The target is a thioredoxin family protein from Acinetobacter: MSEITVLTLDNFSSAIRGEDHLDEQIAIIFFSASWCQPCKNMKLVFQKAVENMSGSKVNFGIVDIAQSPNLAQQYGIKSVPSIAIFKASELVKVIAGETTFSHLMDEFKQVFNEVR

The starting design is an 82-residue minibinder: NQLELIKEPMERLFAKADLKQKLILAMFMYAHIRGMEGLSEEEKGLVKELEEAIEEEEKEKNGKGIERFKETMKRLAELSNQ

Predicted complex (target, then binder):
């Protein structure tokens, strides 16, 4: 089952590292805030994307910048909504702003395929 | 209106935040508001004051920029409410 974990400073590092020291652990983190109407829309898009990734070994998380503003700043997230993609504990992409489900899935495919 | 949906949680969050956290939150709120469409010229003027308040706080680090930001948000929400 794919679940979206609420992330704070306490569990963020574990979420991006994953279990068993996997070199290819992917974590996809949605940065959101309650005041942000596009974040409400983007949450639905993000949830749909998570459901479409059933069976993958991706860690999905959400950060509420109202509760964890320092965490967002630490990773250079300057606006909400934003989706940050980590691979092997490294930030490899930030998708800033509201976007469509199909654009989001295209971005995920690029990260998964490692096409160069 | 969308601006009241930002101002109300701002007041709640700022009550609990230290100065550094207030500045970070203000930057996120400003980034969101700057991206809004359909703002009047008067509203755009107040959005510029929000930016100036953030710049003041980054430079002075004494809380006065945050107070200016809060007051400007109240004025912006009132104007938007008409």
């Amino acid at each position: 089952m794919s679940e979206i974990t609420v992330l704070t400073l306490d569990n963020f590092s574990s979420a991006i590292r994953g279990e068993d020291h996997l070199d290819e652990q992917i974590a996809i983190i949605f940065f959101s805030a309650s005041w942000c109407q596009p974040c409400k829309n983007m949450k639905l898009v993000f949830q749909k994307a998570v459901e479409n990734m059933s069976g993958s070994k991706v860690n999905f998380g959400i950060v509420d910048i109202a509760q964890s503003p320092n965490l967002a700043q630490q990773y250079g997230i300057k606006s909400v909504p934003s989706i940050a993609i980590f691979k092997a504990s490294e930030l490899v992409k930030v998708i800033a702003g509201e976007t469509t489900f199909s654009h989001l899935m295209d971005e995920f495919k690029q990260v998964f395929n490692e096409v160069r | 209106n969308q601006l009241e949906l930002i101002k109300e949680p701002m007041e709640r969050l700022f009550a609990k935040a230290d100065l550094k956290q207030k500045l970070i939150l203000a930057m996120f709120m400003y980034a969101h508001i700057r991206g809004m469409e359909g703002l009047s010229e008067e509203e755009k003027g107040l959005v510029k004051e929000l930016e100036e308040a953030i710049e003041e706080e980054e430079k002075e680090k004494n809380g006065k920029g945050i107070e200016r930001f809060k007051e400007t948000m109240k004025r912006l929400a009132e104007l938007s409410n008409q």

The site comprises target loop residues around W35, at I65 and A66, and from I77 to V80, together with a helical patch at P69, N70, A72 and Q73. From binder helix 1, I6 and P9 rest on target W35, and L13 on target A66. Binder helix 2 supplies Q21, I24 and L25 around target P69, followed by F28, M29 and H32 against the loops. All structures and binding outcomes described here are computed predictions rather than measurements. Each candidate derives from the working design, the best sequence so far, and is compared with it.

The first candidate carries F28M, and its predicted engagement of the target wanes sharply. Binder F28 lies among target W35, I65, A72 and I77 to V80, whereas the methionine variant cannot be placed reliably on the target. A flexible, slimmer chain probably fills this pocket less well than the phenyl ring.

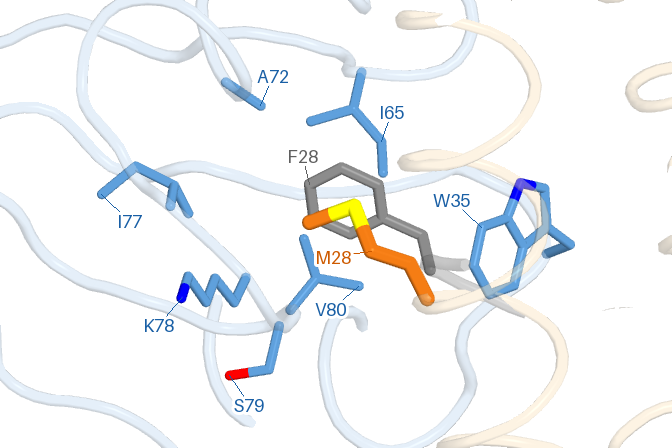
Binder F28M is shown with the old side chain in gray, the new one in orange, and target W35, I65, A72 and I77 to V80 in blue. Throughout, dashed lines are the polar contacts of just the one model drawn; only those that persist from model to model count as bonds in the text.

For the candidate combining I6L, R12N, F28W and A31M, modeled binding shows a large loss. The substitutions alter a contact with target W35 at position 6 and enlarge both the pocket residue and nearby position 31. No dependable complex emerges. Crowding is plausible, but no single substitution can be blamed.

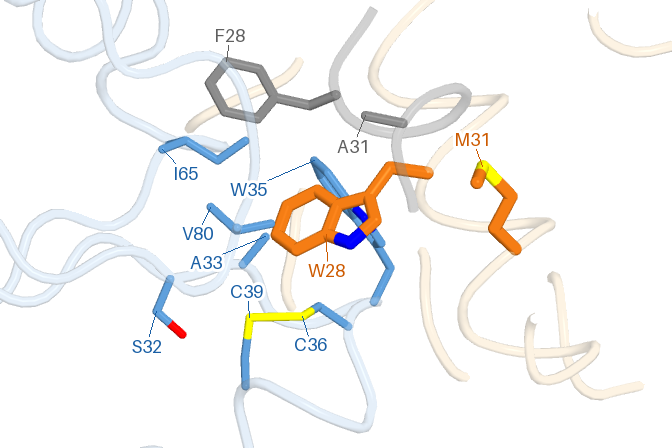
F28W and A31M are overlaid on the earlier pose, near target W35, C36, I65 and V80.

The R12Y variant's affinity is estimated to be lower than that of the working design. Binder R12, in helix 1, has no persistent contact with the target, and the variant's placement is uncertain, so the contacts do not explain the loss.

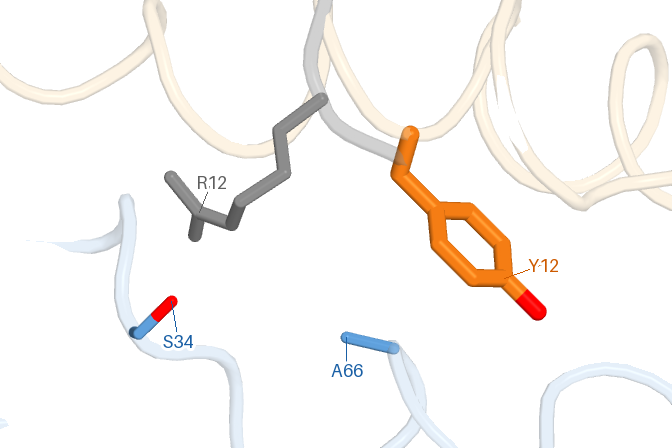
R12Y is overlaid on the earlier pose, with target S34 and A66.

The K20F candidate is predicted to bind far less tightly. Binder K20, in helix 2, only grazes target N70 and Q73, and with phenylalanine there the binding mode is unresolved. A large, wholly nonpolar ring may be hard to accommodate beside these polar amides.

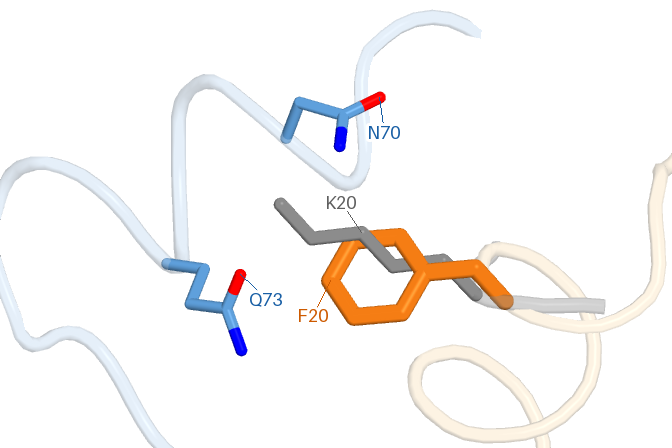
K20F is superimposed on the earlier pose beside target N70 and Q73.

The computed outcome of Q21M is a loss of engagement. Binder Q21 lies against target P69 and hydrogen-bonds to target N70. Methionine has similar length but no amide, and the variant has no well-defined placement, suggesting that a polar side chain suits this position better.

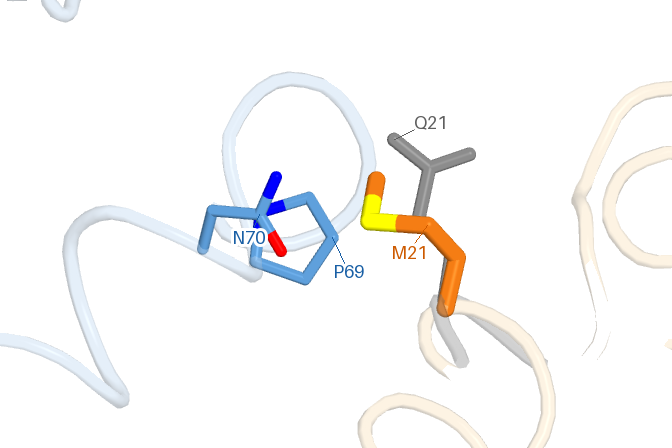
Q21M is shown with target P69 and N70.

With F28S, predicted engagement falls steeply. Serine is small and polar, and presumably leaves vacant the hydrophobic space between target W35, I65 and V80. The model finds no convincing arrangement of the two chains.

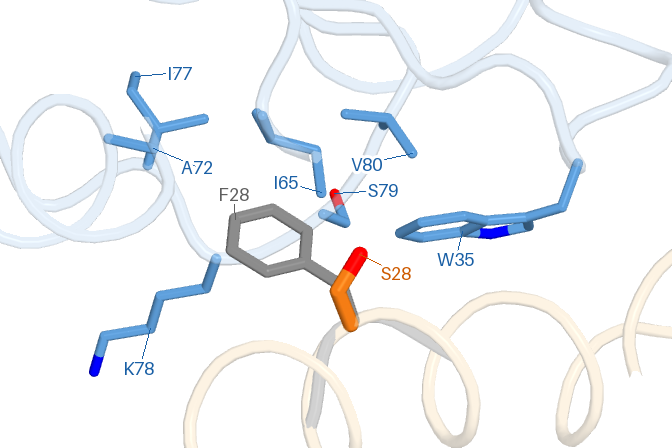
F28S is overlaid on the earlier pose among target W35, I65, A72 and I77 to V80.

Modeled binding of the A31L candidate shows a large loss relative to the working design. Binder A31, roughly a helical turn beyond F28, just reaches target K78. The variant cannot be positioned with confidence, and there may be too little room beside this loop for a branched side chain.

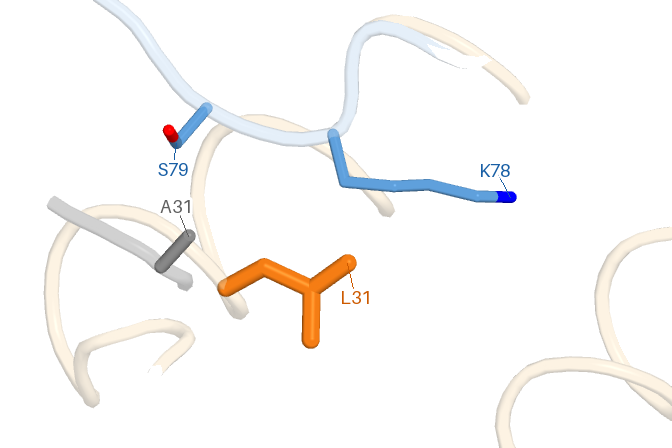
A31L is shown beside target K78 and S79.

The affinity of the F28L variant is estimated to be much lower. Leucine retains hydrophobic character, yet yields no reliable counterpart to the ring's contacts with target W35, I65 and the neighboring loop. Together with the methionine and serine results, this suggests that the pocket depends on the size and flat shape of phenylalanine.

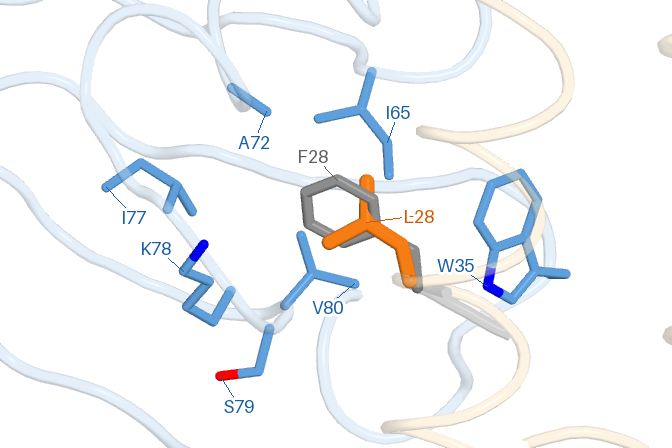
F28L is shown among target W35, I65, A72 and I77 to V80.

The A31S candidate is expected to bind about as tightly as the working design, and is not adopted. Serine keeps the marginal contact with target K78 and also brushes target S79. Its contrast with leucine is consistent with a size limit at binder position 31.

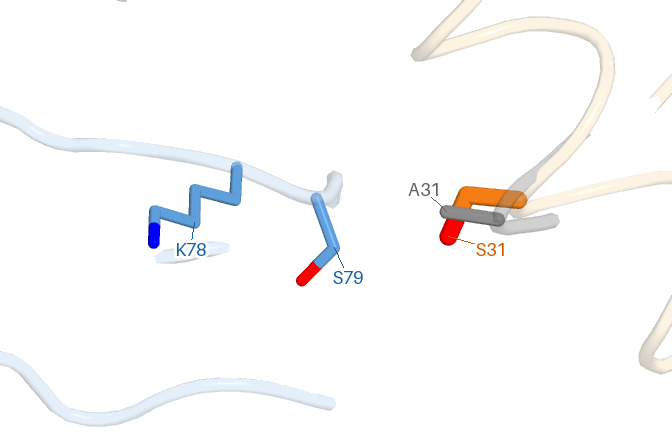
A31S is shown beside target K78 and S79.

The predicted outcome of K20H is essentially no change in engagement. Histidine forms a hydrogen bond to target Q73, which lysine only skims. That bond may do little more than replace one with water, and the substitution is not retained.

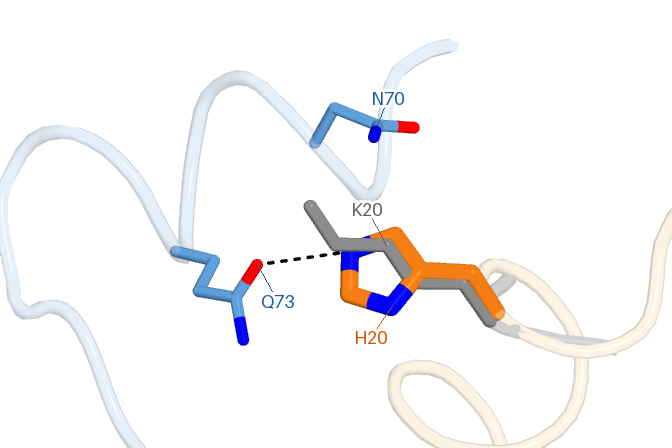
K20H is shown with target N70 and Q73.

When P9A, K20A, I24M and M29A are combined, computed engagement weakens greatly. Binder P9 and M29 both contact target W35, while binder I24 covers target P69, N70 and Q73. The variant has no trustworthy placement. Packing may suffer in both regions, but the individual effects cannot be separated.

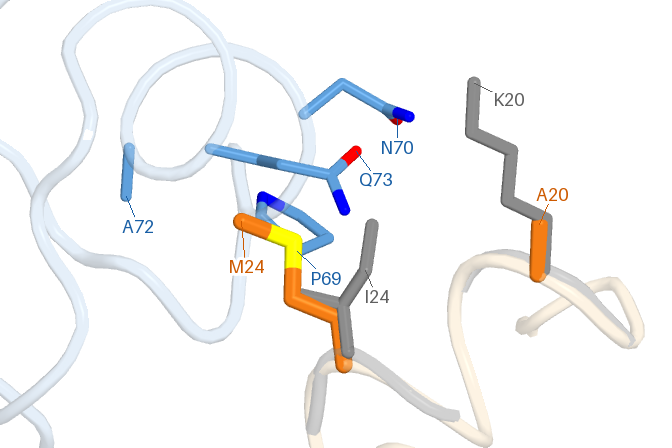
I24M and K20A are overlaid on the earlier pose, with target P69, N70, A72 and Q73.

For I6F, modeled binding shows a loss. Binder I6 sits against target W35, and introducing a ring here leaves the complex poorly defined. The space beside the indole may suit the smaller aliphatic chain better. The starting sequence remains the working design.

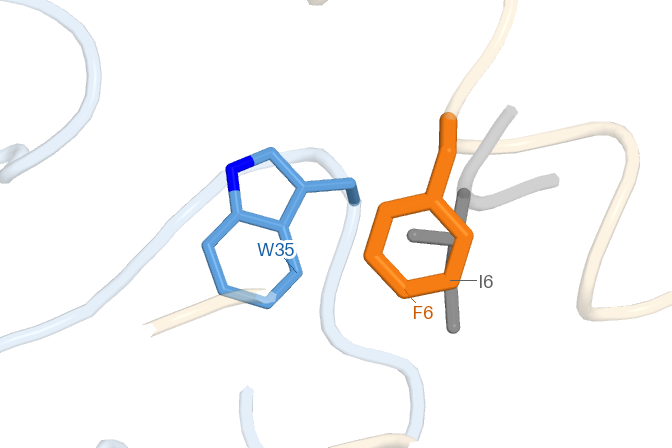
I6F is shown next to target W35.

The H32N variant's affinity is estimated to be higher than that of the working design. Binder H32 rests on target C36 and P38, whereas asparagine hydrogen-bonds to target W35 and to the backbone of target V80. The compact amide thus links two loops of the site, which probably outweighs the accompanying loss of packing between binder F28 and target W35. H32N is carried forward.

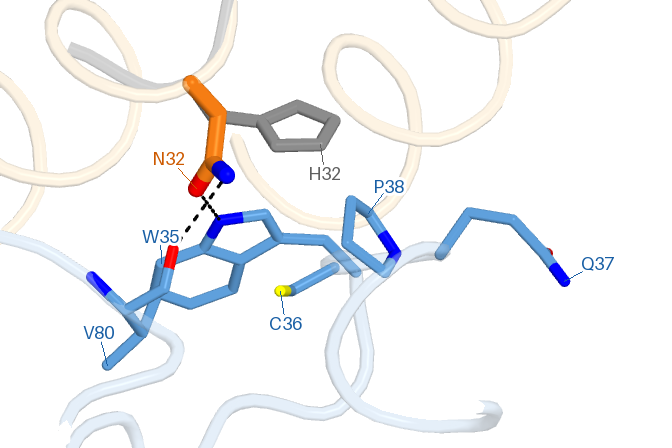
H32N is shown with target W35, C36, Q37, P38 and V80.

On this background, the K20L candidate is predicted to bind more tightly. Lysine here makes only glancing contact with target Q73, and leucine is similarly peripheral to target N70 and Q73. Elsewhere, binder F28 regains its packing against target W35. Leucine favors helices and may help seat helix 2 without the rigid bulk of phenylalanine, although its own contacts do not account for the gain. K20L joins the working design.

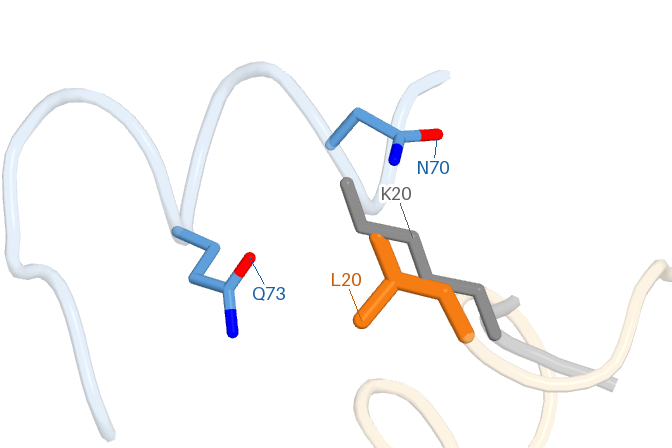
K20L is shown with target N70 and Q73.

The computed outcome of L5F, P9E, Q21E and E56K together is improved engagement. In binder helix 1, F5 lies against target W35, which L5 scarcely reaches, and E9 preserves contact with that tryptophan while adding a hydrogen bond to target S34. Binder E21 stays on target P69 but loses the hydrogen bond to target N70. Binder position 56, in helix 3, has no lasting target contact before or after. The new helix 1 contacts offer a plausible explanation, but no substitution is tested alone, and all four are retained.

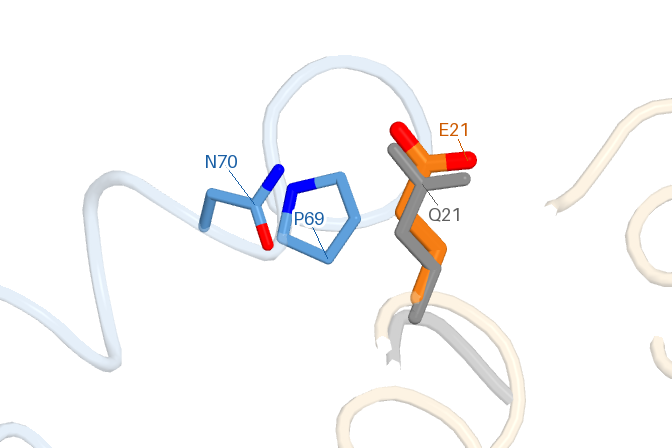
Q21E is shown with target P69 and N70.

With F5Y, L13A, L20P and E21S, predicted engagement declines. Binder Y5 keeps contact with target W35 and also meets target S34, hydrogen-bonding to its backbone. However, binder A13 gives up target W35 and only grazes target A66, while binder S21 merely skims target P69 and N70. Binder P20 has no stable target contact and may disturb helix 2, and binder N32 loses its packing against target W35. These losses together probably exceed any benefit from tyrosine, and the working design is unchanged.

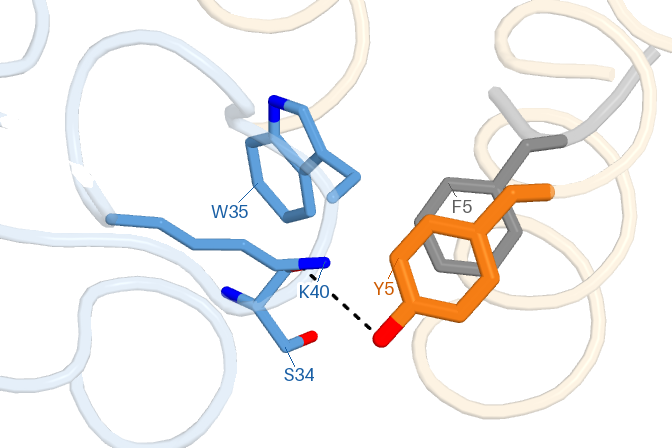
F5Y is shown with target S34, W35 and K40.

The affinity of the candidate carrying F5Q, E9R, I24L and F28E is estimated to be far lower. The substitutions affect contacts with target S34, W35 and the helical patch, and put a carboxylate at the position that fills the hydrophobic pocket. No credible complex is obtained. The earlier single substitutions make F28E a likely contributor, though its share is not isolated, and the candidate is set aside.

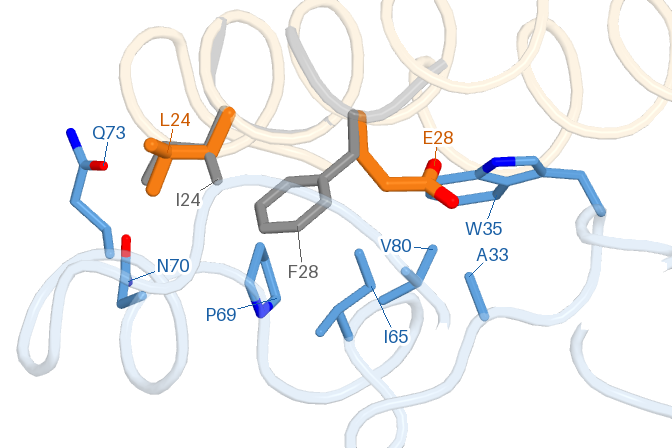
F28E and I24L are overlaid on the earlier pose, near target W35, I65, P69, N70, Q73 and V80.

The best design overall carries L5F, P9E, K20L, Q21E, H32N and E56K. Its interface is modeled with confidence, and its predicted binding is far better than that of the starting design. Its sequence is: NQLEFIKEEMERLFAKADLLEKLILAMFMYANIRGMEGLSEEEKGLVKELEEAIEKEEKEKNGKGIERFKETMKRLAELSNQ

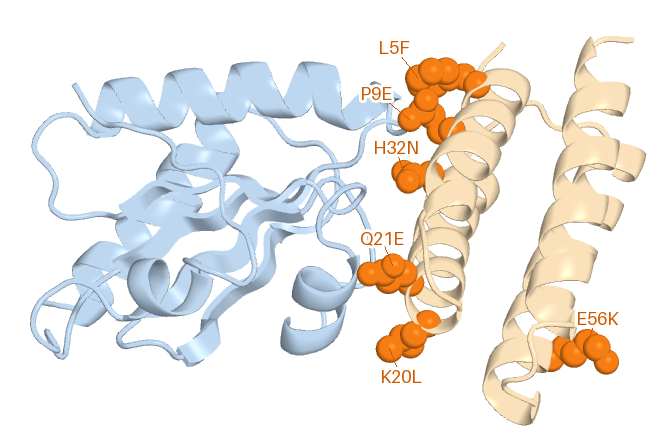
The final complex is shown with the target in pale blue, the binder in pale orange, and side chains that differ from the start as orange spheres.

The predictions favor a binder with phenylalanine at position 28, filling the pocket formed by target W35, I65, A72 and I77 to V80. They also favor asparagine over histidine at binder position 32, where the amide bonds to target W35 and the V80 backbone. In the best model, target W35 is further enclosed by the hydrophobic binder residues F5, I6, L13, L25 and M29, and by binder E9, which also bonds to target S34. Binder E21, I24 and L25 cover the helical patch around target P69. At its edge, leucine is the preferred residue among those tried at binder position 20. Support for binder F5, E9, E21 and K56 applies only to the group.

The predictions disfavor replacing binder F28, even with methionine or leucine, and placing a bulky residue at binder position 31, where alanine and serine both fit. They also disfavor phenylalanine at binder positions 6 and 20, tyrosine at 12 and methionine at 21. An added hydrogen bond does not by itself ensure stronger predicted binding, and combinations that trim several packing side chains fare worse.